Client: My target is a DUF4913 domain-containing protein from Actinomycetes: MRFILYQEGPEYGRTLRQLTLWVHHVLLPVYGREVSSTAPWCSAWWEHPEAVAQLHGLWLAWEELTDSDSPGSGPASWHRDCLGPVMLSLRDPAGPFAGCKPGAHRAKETPPVDAMDPFGPPPSDPKD

The starting design is a 64-residue minibinder: QSPEENARLYKEFMREKGPEMDAIFDKMEAEAKKKGISDLELVEMQDKVFKKHFEEFKRIKRAQ

Backbone model:
């Protein structure tokens, strides 16, 4: 399975669906914690591209490291190297979920970028 | 049922029932596009359907 940020169209939709099932039925039931302004979580997390990217990476690592054929150290490595850092980042008071409340998703603004690109003109993409 | 047992049974369920679930979800997606249902609402609907099938799978496994 390719990393979700390389995907578009129907492939993206299928990957997001599979990720959502894993998040809702495995990740959150086992590792979810109380939601607060100091440890936020958006109930519509899939509307946050940063969260989608981090959670997909977390799920890919879970598939690899917790497989029954993996070394017995795999689960410990996943908790230490993947789960901990990802959940700390996502639940940061200044992280991607900052300002989201139950039933009230808040989209973040993209940082401004200057119009001139020192490496050349911006590419023109066809609309699709 | 413990969350850890749920995680183990999730892997087993997806191995055994994954293709069936994908077929159901593909049909739901096609209907959602026809009805103009948002991606957010579709995800919530698919989550409920998955939960129903997964709970039945777990019930059957506990009875064995």
């Amino acid at each position: 399975m390719r990393f979700i940020l390389y995907q578009e169209g129907p492939e993206y939709g299928r990957t997001l669906r599979q990720l959502t099932l894993w998040v809702h039925h495995v990740l959150l039931p086992v590792y979810g914690r109380e939601v607060s302004s100091t440890a936020p979580w958006c109930s519509a997390w899939w509307e946050h591209p940063e969260a989608v990217a981090q959670l997909h990476g977390l799920w890919l690592a879970w598939e690899e490291l917790t497989d029954s054929d993996s070394p017995g150290s795999g689960p410990a490595s996943w908790h230490r190297d993947c789960l901990g850092p990802v959940m700390l980042s996502l639940r940061d008071p200044a992280g991607p979920f900052a300002g989201c409340k139950p039933g009230a998703h808040r989209a973040k603004e993209t940082p401004p970028v200057d119009a001139m690109d020192p490496f050349g003109p911006p590419p023109s993409d066809p609309k699709d | 049922q413990s969350p850890e047992e749920n995680a183990r049974l999730y892997k087993e369920f997806m191995r055994e029932k994954g293709p069936e679930m994908d077929a159901i979800f593909d049909k739901m997606e096609a209907e959602a596009k026809k009805k103009g249902i948002s991606d957010l609402e579709l995800v919530e609907m698919q989550d409920k359907v998955f939960k129903k099938h997964f709970e039945e799978f777990k019930r059957i496994k506990r009875a064995q």

How does it sit?

Consultant: Two binder helices lie against a mostly helical site. On the first, Tyr10 rests against target Leu21, Trp22, His25 and Val26, while Asp22 and Asp26 form salt bridges with target Arg17. On the second, Asp47 hydrogen-bonds to target His24 and His25, and Leu40 meets target Trp46. Every structure and outcome here is a model's prediction, not a laboratory measurement.

Client: What do Tyr10→Met and Phe25→Trp do in the binder's first helix?

Consultant: Tyr10 covers the patch around target Trp22, and Phe25 touches target Arg17 and Leu21. The mutant ranks lower than the start. It has no reliable placement, and either mutation could be responsible.

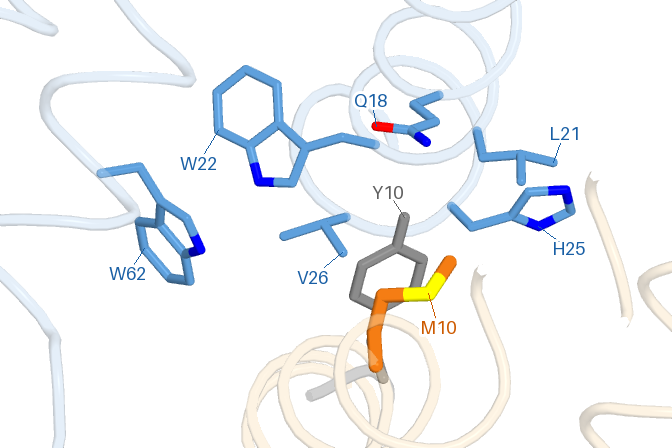
Tyr10→Met near target Trp22 and Val26, with the old side chain gray, the new one orange and target residues blue. The close-ups each come from a single predicted structure, whose polar contacts are dashed; the text goes by what most predictions agree on, which may be fewer bonds.

Client: And Ala7→Val with Leu40→Phe?

Consultant: Ala7 grazes target Val26 and Trp62, and Leu40 leans on target Trp46. The ranking is essentially unchanged, so the start stays. Val7 sits more snugly and Phe40 adds target Leu16 and Glu47, but binder Lys11 loses target Trp62, perhaps offsetting those gains.

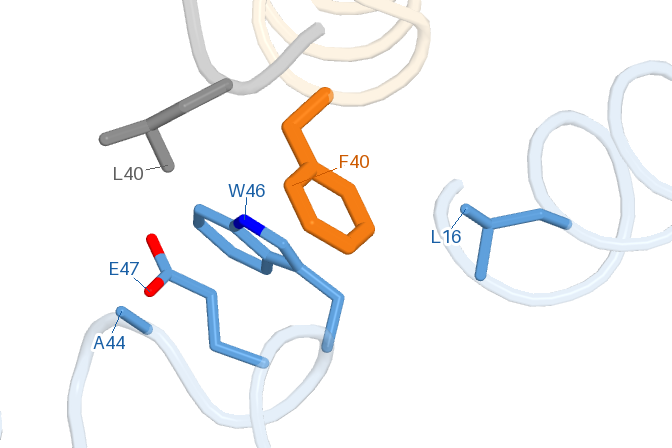
Leu40→Phe beside target Leu16, Trp46 and Glu47.

Client: What about Phe25→Tyr with Leu40→Ser?

Consultant: Phe25 lies against target Arg17 and Leu21, and Leu40 against target Trp46. The predicted effect is neutral, and neither is kept. Tyr25 retains both partners while Ser40 only brushes its own, suggesting that bulk at position 40 is dispensable.

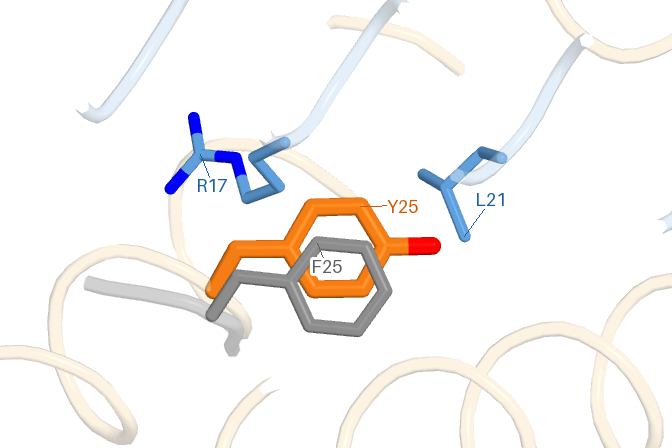
Phe25→Tyr beside target Arg17 and Leu21.

Client: Lys11→Trp with Asp47→Gln?

Consultant: Lys11, in the first helix, touches target Trp62 and hydrogen-bonds to target Thr66; Asp47 bonds to the target's His24 and His25. This mutant is less likely to bind than the start, by the model. No dependable pose emerges to show why.

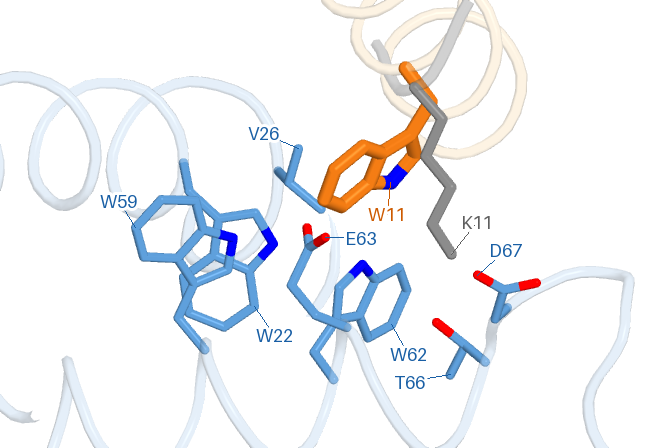
Lys11→Trp near target Trp62, Glu63 and Thr66.

Client: How about Lys11→Tyr with Phe50→Ser?

Consultant: Lys11 has those same partners, and Phe50, in the second helix, covers target Leu21 and His25. The pair ranks lower than the start. Its pose is uncertain; losing Phe50's hydrophobic cover may contribute.

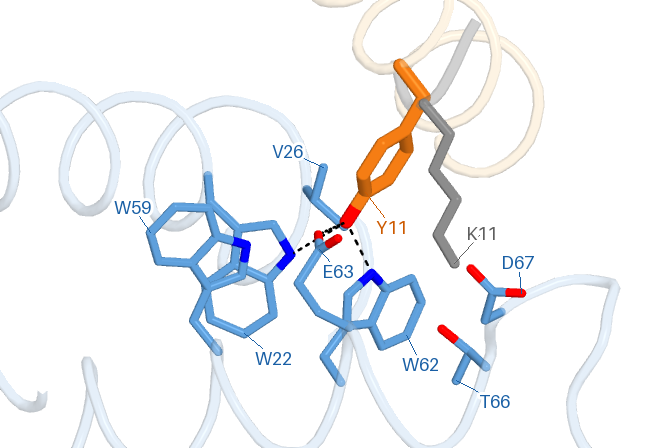
Lys11→Tyr near target Trp62, Glu63 and Thr66.

Client: And Phe25→Leu with Lys51→Ala?

Consultant: Phe25 contacts target Arg17 and Leu21, while Lys51, in the second helix, rests on target His25. The mutant ranks higher and becomes the running best. Leu25 keeps target Arg17, and Ala51 hardly reaches target His25. Elsewhere, binder Ala7 gains target Trp62, while binder Tyr10 loses target Leu21 and His25. A ring at position 25 seems unnecessary, but these contacts don't clearly explain the gain.

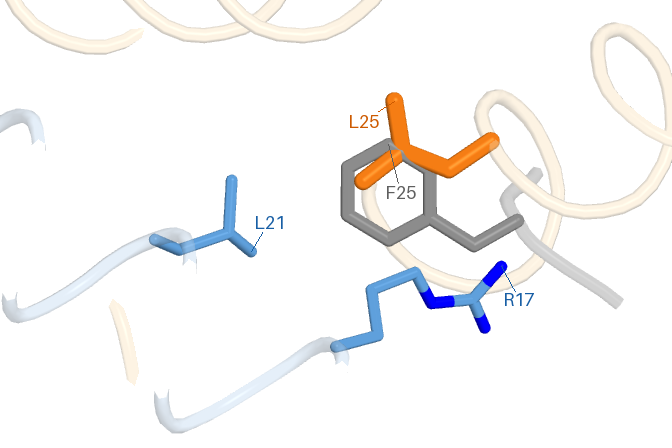
Phe25→Leu beside target Arg17 and Leu21.

Client: From there, what of Tyr10→Ser with Leu25→Tyr?

Consultant: Tyr10 now touches target Trp22 and Val26 and hydrogen-bonds to that tryptophan's backbone; Leu25 touches target Arg17. The predicted effect is strongly negative, with no trustworthy pose. Since Tyr25 is tolerated in an earlier pair, I suspect the lost ring at position 10.

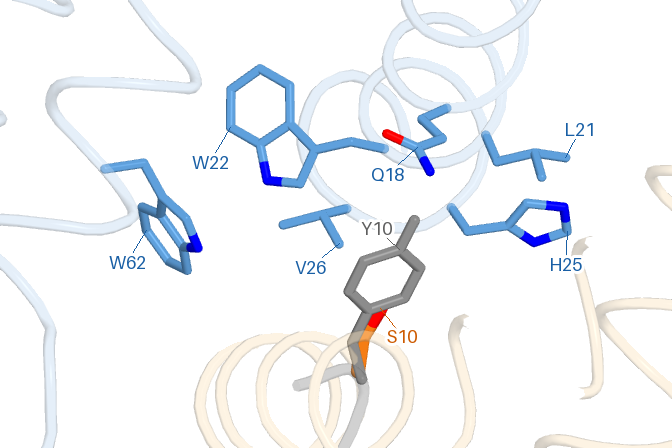
Tyr10→Ser near target Trp22 and Val26.

Client: Val43→Ala with Asp47→Thr?

Consultant: Both sit in the second helix, Val43 against target Trp46 and Asp47 against the target histidines. This ranks far below the running best and cannot be placed reliably. The shorter side chains may fail to reach their partners, though their effects can't be separated.

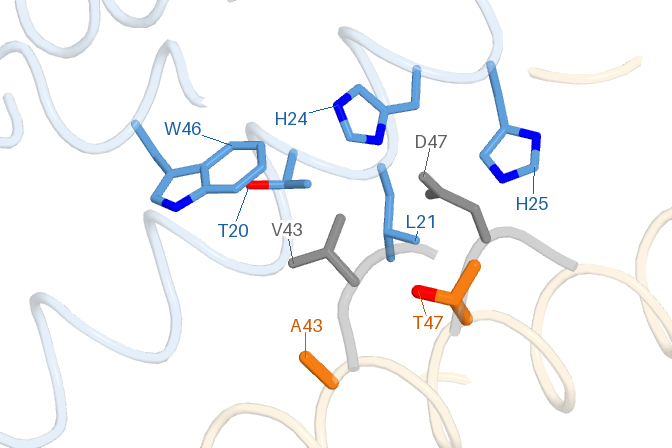
Val43→Ala and Asp47→Thr near target His24, His25 and Trp46.

Client: What does Tyr10→Glu do alone?

Consultant: It replaces the ring lying on target Trp22 and Val26. By the model, binding becomes far less likely. There is no convincing pose, but a carboxylate probably suits this hydrophobic patch poorly, since burying it means shedding tightly held water.

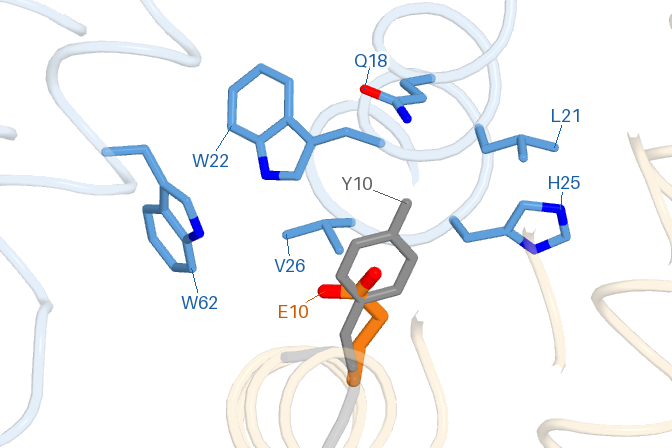
Tyr10→Glu near target Leu21, Trp22 and Val26.

Client: And Lys11→Pro with Gln46→Tyr?

Consultant: Lys11 engages target Trp62 and Thr66, while Gln46, in the second helix, now just skims target Arg17. The mutant ranks far lower, its placement unresolved. Proline lacks the backbone hydrogen that helices use for bonding and may distort the first helix, though the tyrosine could also matter.

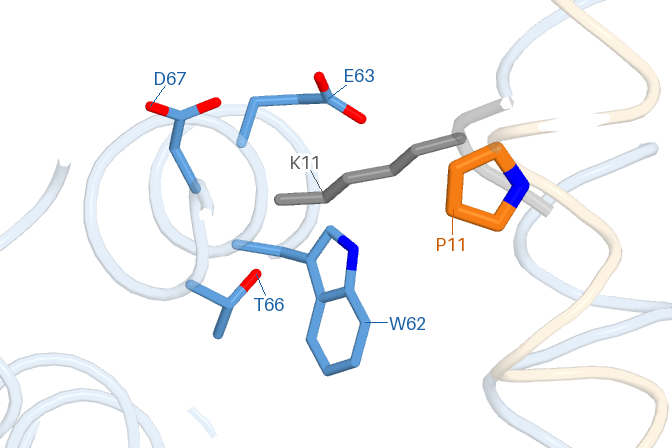
Lys11→Pro near target Trp62 and Thr66.

Client: What about Asp26→Tyr with Asp47→Arg?

Consultant: Asp26 pairs with target Arg17, and Asp47 with target His24 and His25. The predicted effect is large and negative. Without a reliable pose, I can only infer that replacing both acids with bulky side chains disrupts polar contacts on both helices.

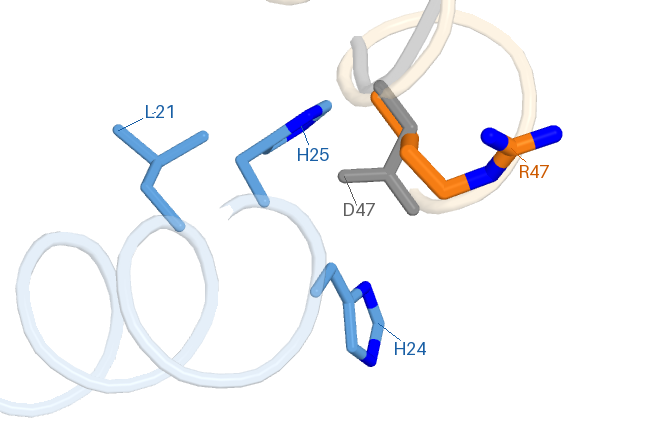
Asp47→Arg, laid onto the earlier design's pose, near target His24 and His25.

Client: Asn6→Ser?

Consultant: Asn6, early in the first helix, lightly touches target His25. The mutant ranks lower. Ser6 makes no consistent target contact, though so small a loss hardly explains the result.

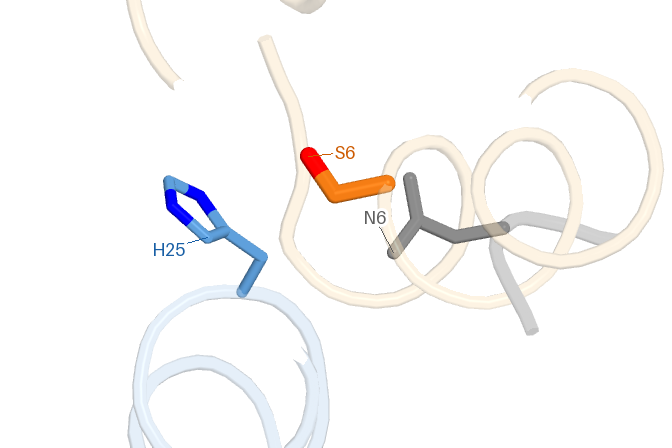
Asn6→Ser beside target His25.

Client: And Asp39→Ser?

Consultant: Asp39, in the second helix, sits near target Glu47, another negative charge. This mutant ranks far higher and becomes the running best. Ser39 hydrogen-bonds to target Trp46 and Glu47. Binder Asn6 gains a backbone hydrogen bond to target His25, which binder Tyr10 touches again, while binder Ala7 loses target Trp62. The likely benefit is trading charge repulsion for a small, neutral hydrogen-bonding group.

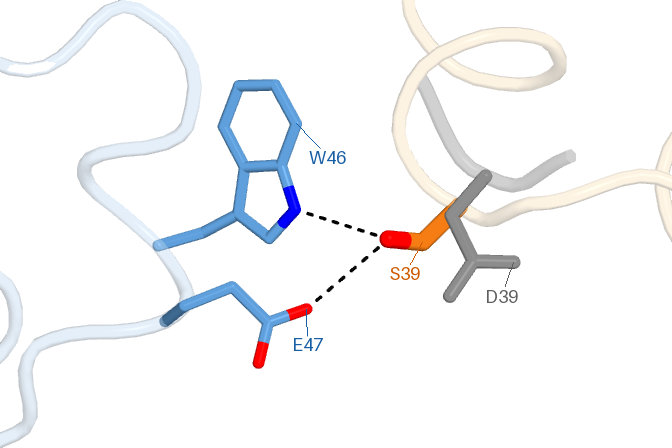
Asp39→Ser beside target Trp46 and Glu47.

Client: What about Tyr10→Phe with Ala51→Lys?

Consultant: Tyr10 contacts target Trp22, His25 and Val26, still bonding to the tryptophan's backbone; Ala51 grazes target His25. The predicted effect is positive, and both mutations join the running best. Phe10 nestles against target Leu21, Trp22 and Val26, while the restored Lys51 remains marginal. Binder Ala7 regains target Trp62, and binder Lys11 exchanges target Trp62 and Thr66 for a salt bridge with target Glu63. A ring without the hydroxyl may suit the hydrophobic patch better, but neither mutation is isolated.

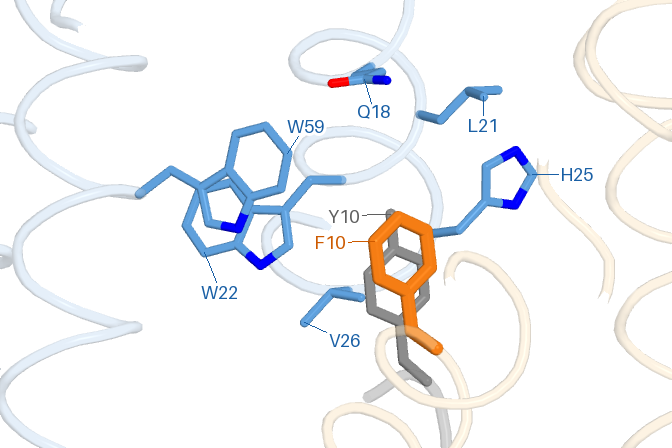
Tyr10→Phe near target Leu21, Trp22 and Val26.

Client: Leu25→Asp with Asp47→Leu?

Consultant: Leu25 lies along target Arg17, and Asp47 still bonds to both target histidines. The model finds this mutant much less likely to bind and gives no firm pose. Lost packing, lost hydrogen bonds or both could be responsible.

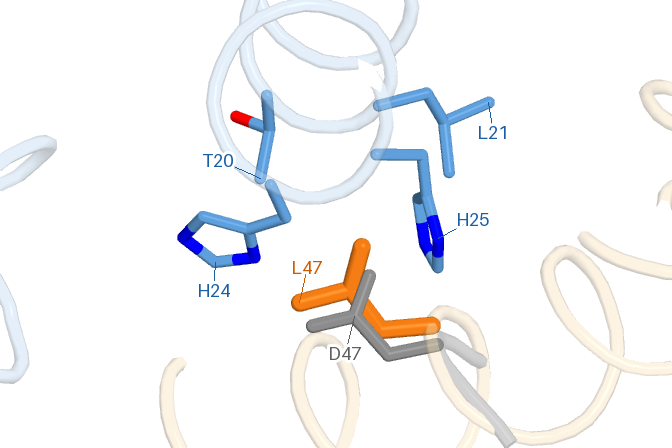
Asp47→Leu, laid onto the earlier design's pose, near target His24 and His25.

Client: And Asp47→Leu by itself?

Consultant: That removes the carboxylate facing target His24 and His25 while keeping binder Leu25. It ranks far below the running best, again without a dependable placement. Leucine's side chain is similar in shape but cannot hydrogen-bond, so aspartate's polar chemistry probably matters here.

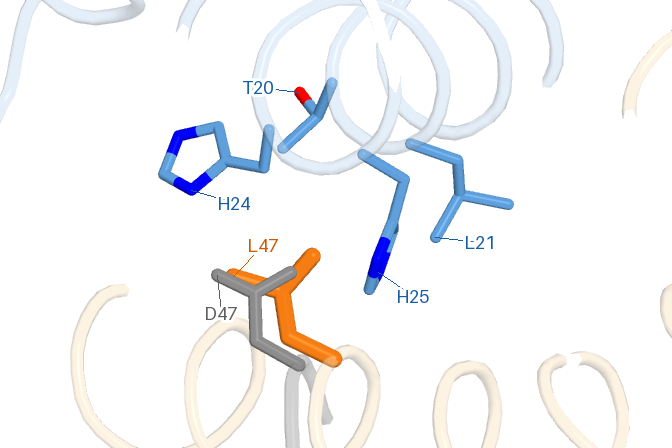
Asp47→Leu near target His24 and His25.

Client: Which design is best overall?

Consultant: The one carrying Tyr10→Phe, Phe25→Leu and Asp39→Ser, with position 51 back to lysine. It ranks far higher than the start, and its predicted interface is confident: QSPEENARLFKEFMREKGPEMDAILDKMEAEAKKKGISSLELVEMQDKVFKKHFEEFKRIKRAQ

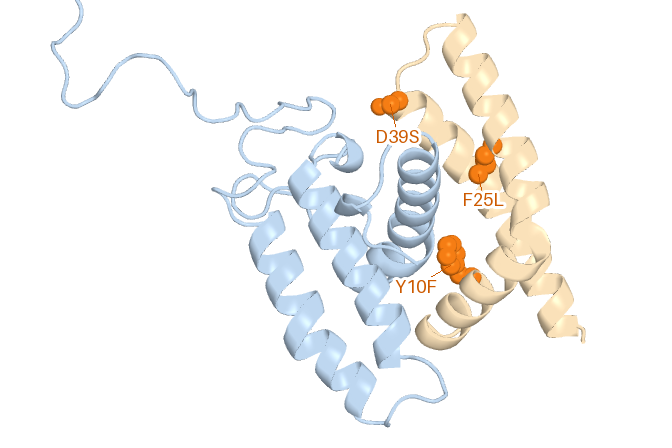
The final complex, with the target pale blue, the binder pale orange and side chains that differ from the start as orange spheres.

Client: So what does this target want from a binder?

Consultant: The predictions favor an aromatic ring at binder position 10, against target Leu21, Trp22 and Val26; aspartate at 47, bonding to target His24 and His25; and a small, neutral, polar residue such as serine at 39, beside target Trp46 and Glu47. Single mutations support the importance of all three positions.

The surrounding contacts are less directly tested. Binder Asp22, Asp26 and Glu29 form salt bridges with target Arg17, with binder Leu25 alongside. Binder Lys11 pairs with target Glu63 and Asp67, and binder Phe50 covers target Leu21 and His25. Extra bulk at binder positions 7 and 40 brings no evident gain.

The predictions argue against an acid facing target Glu47, a nonaromatic residue at binder position 10, shortening binder Asn6 to serine, or replacing binder Asp47.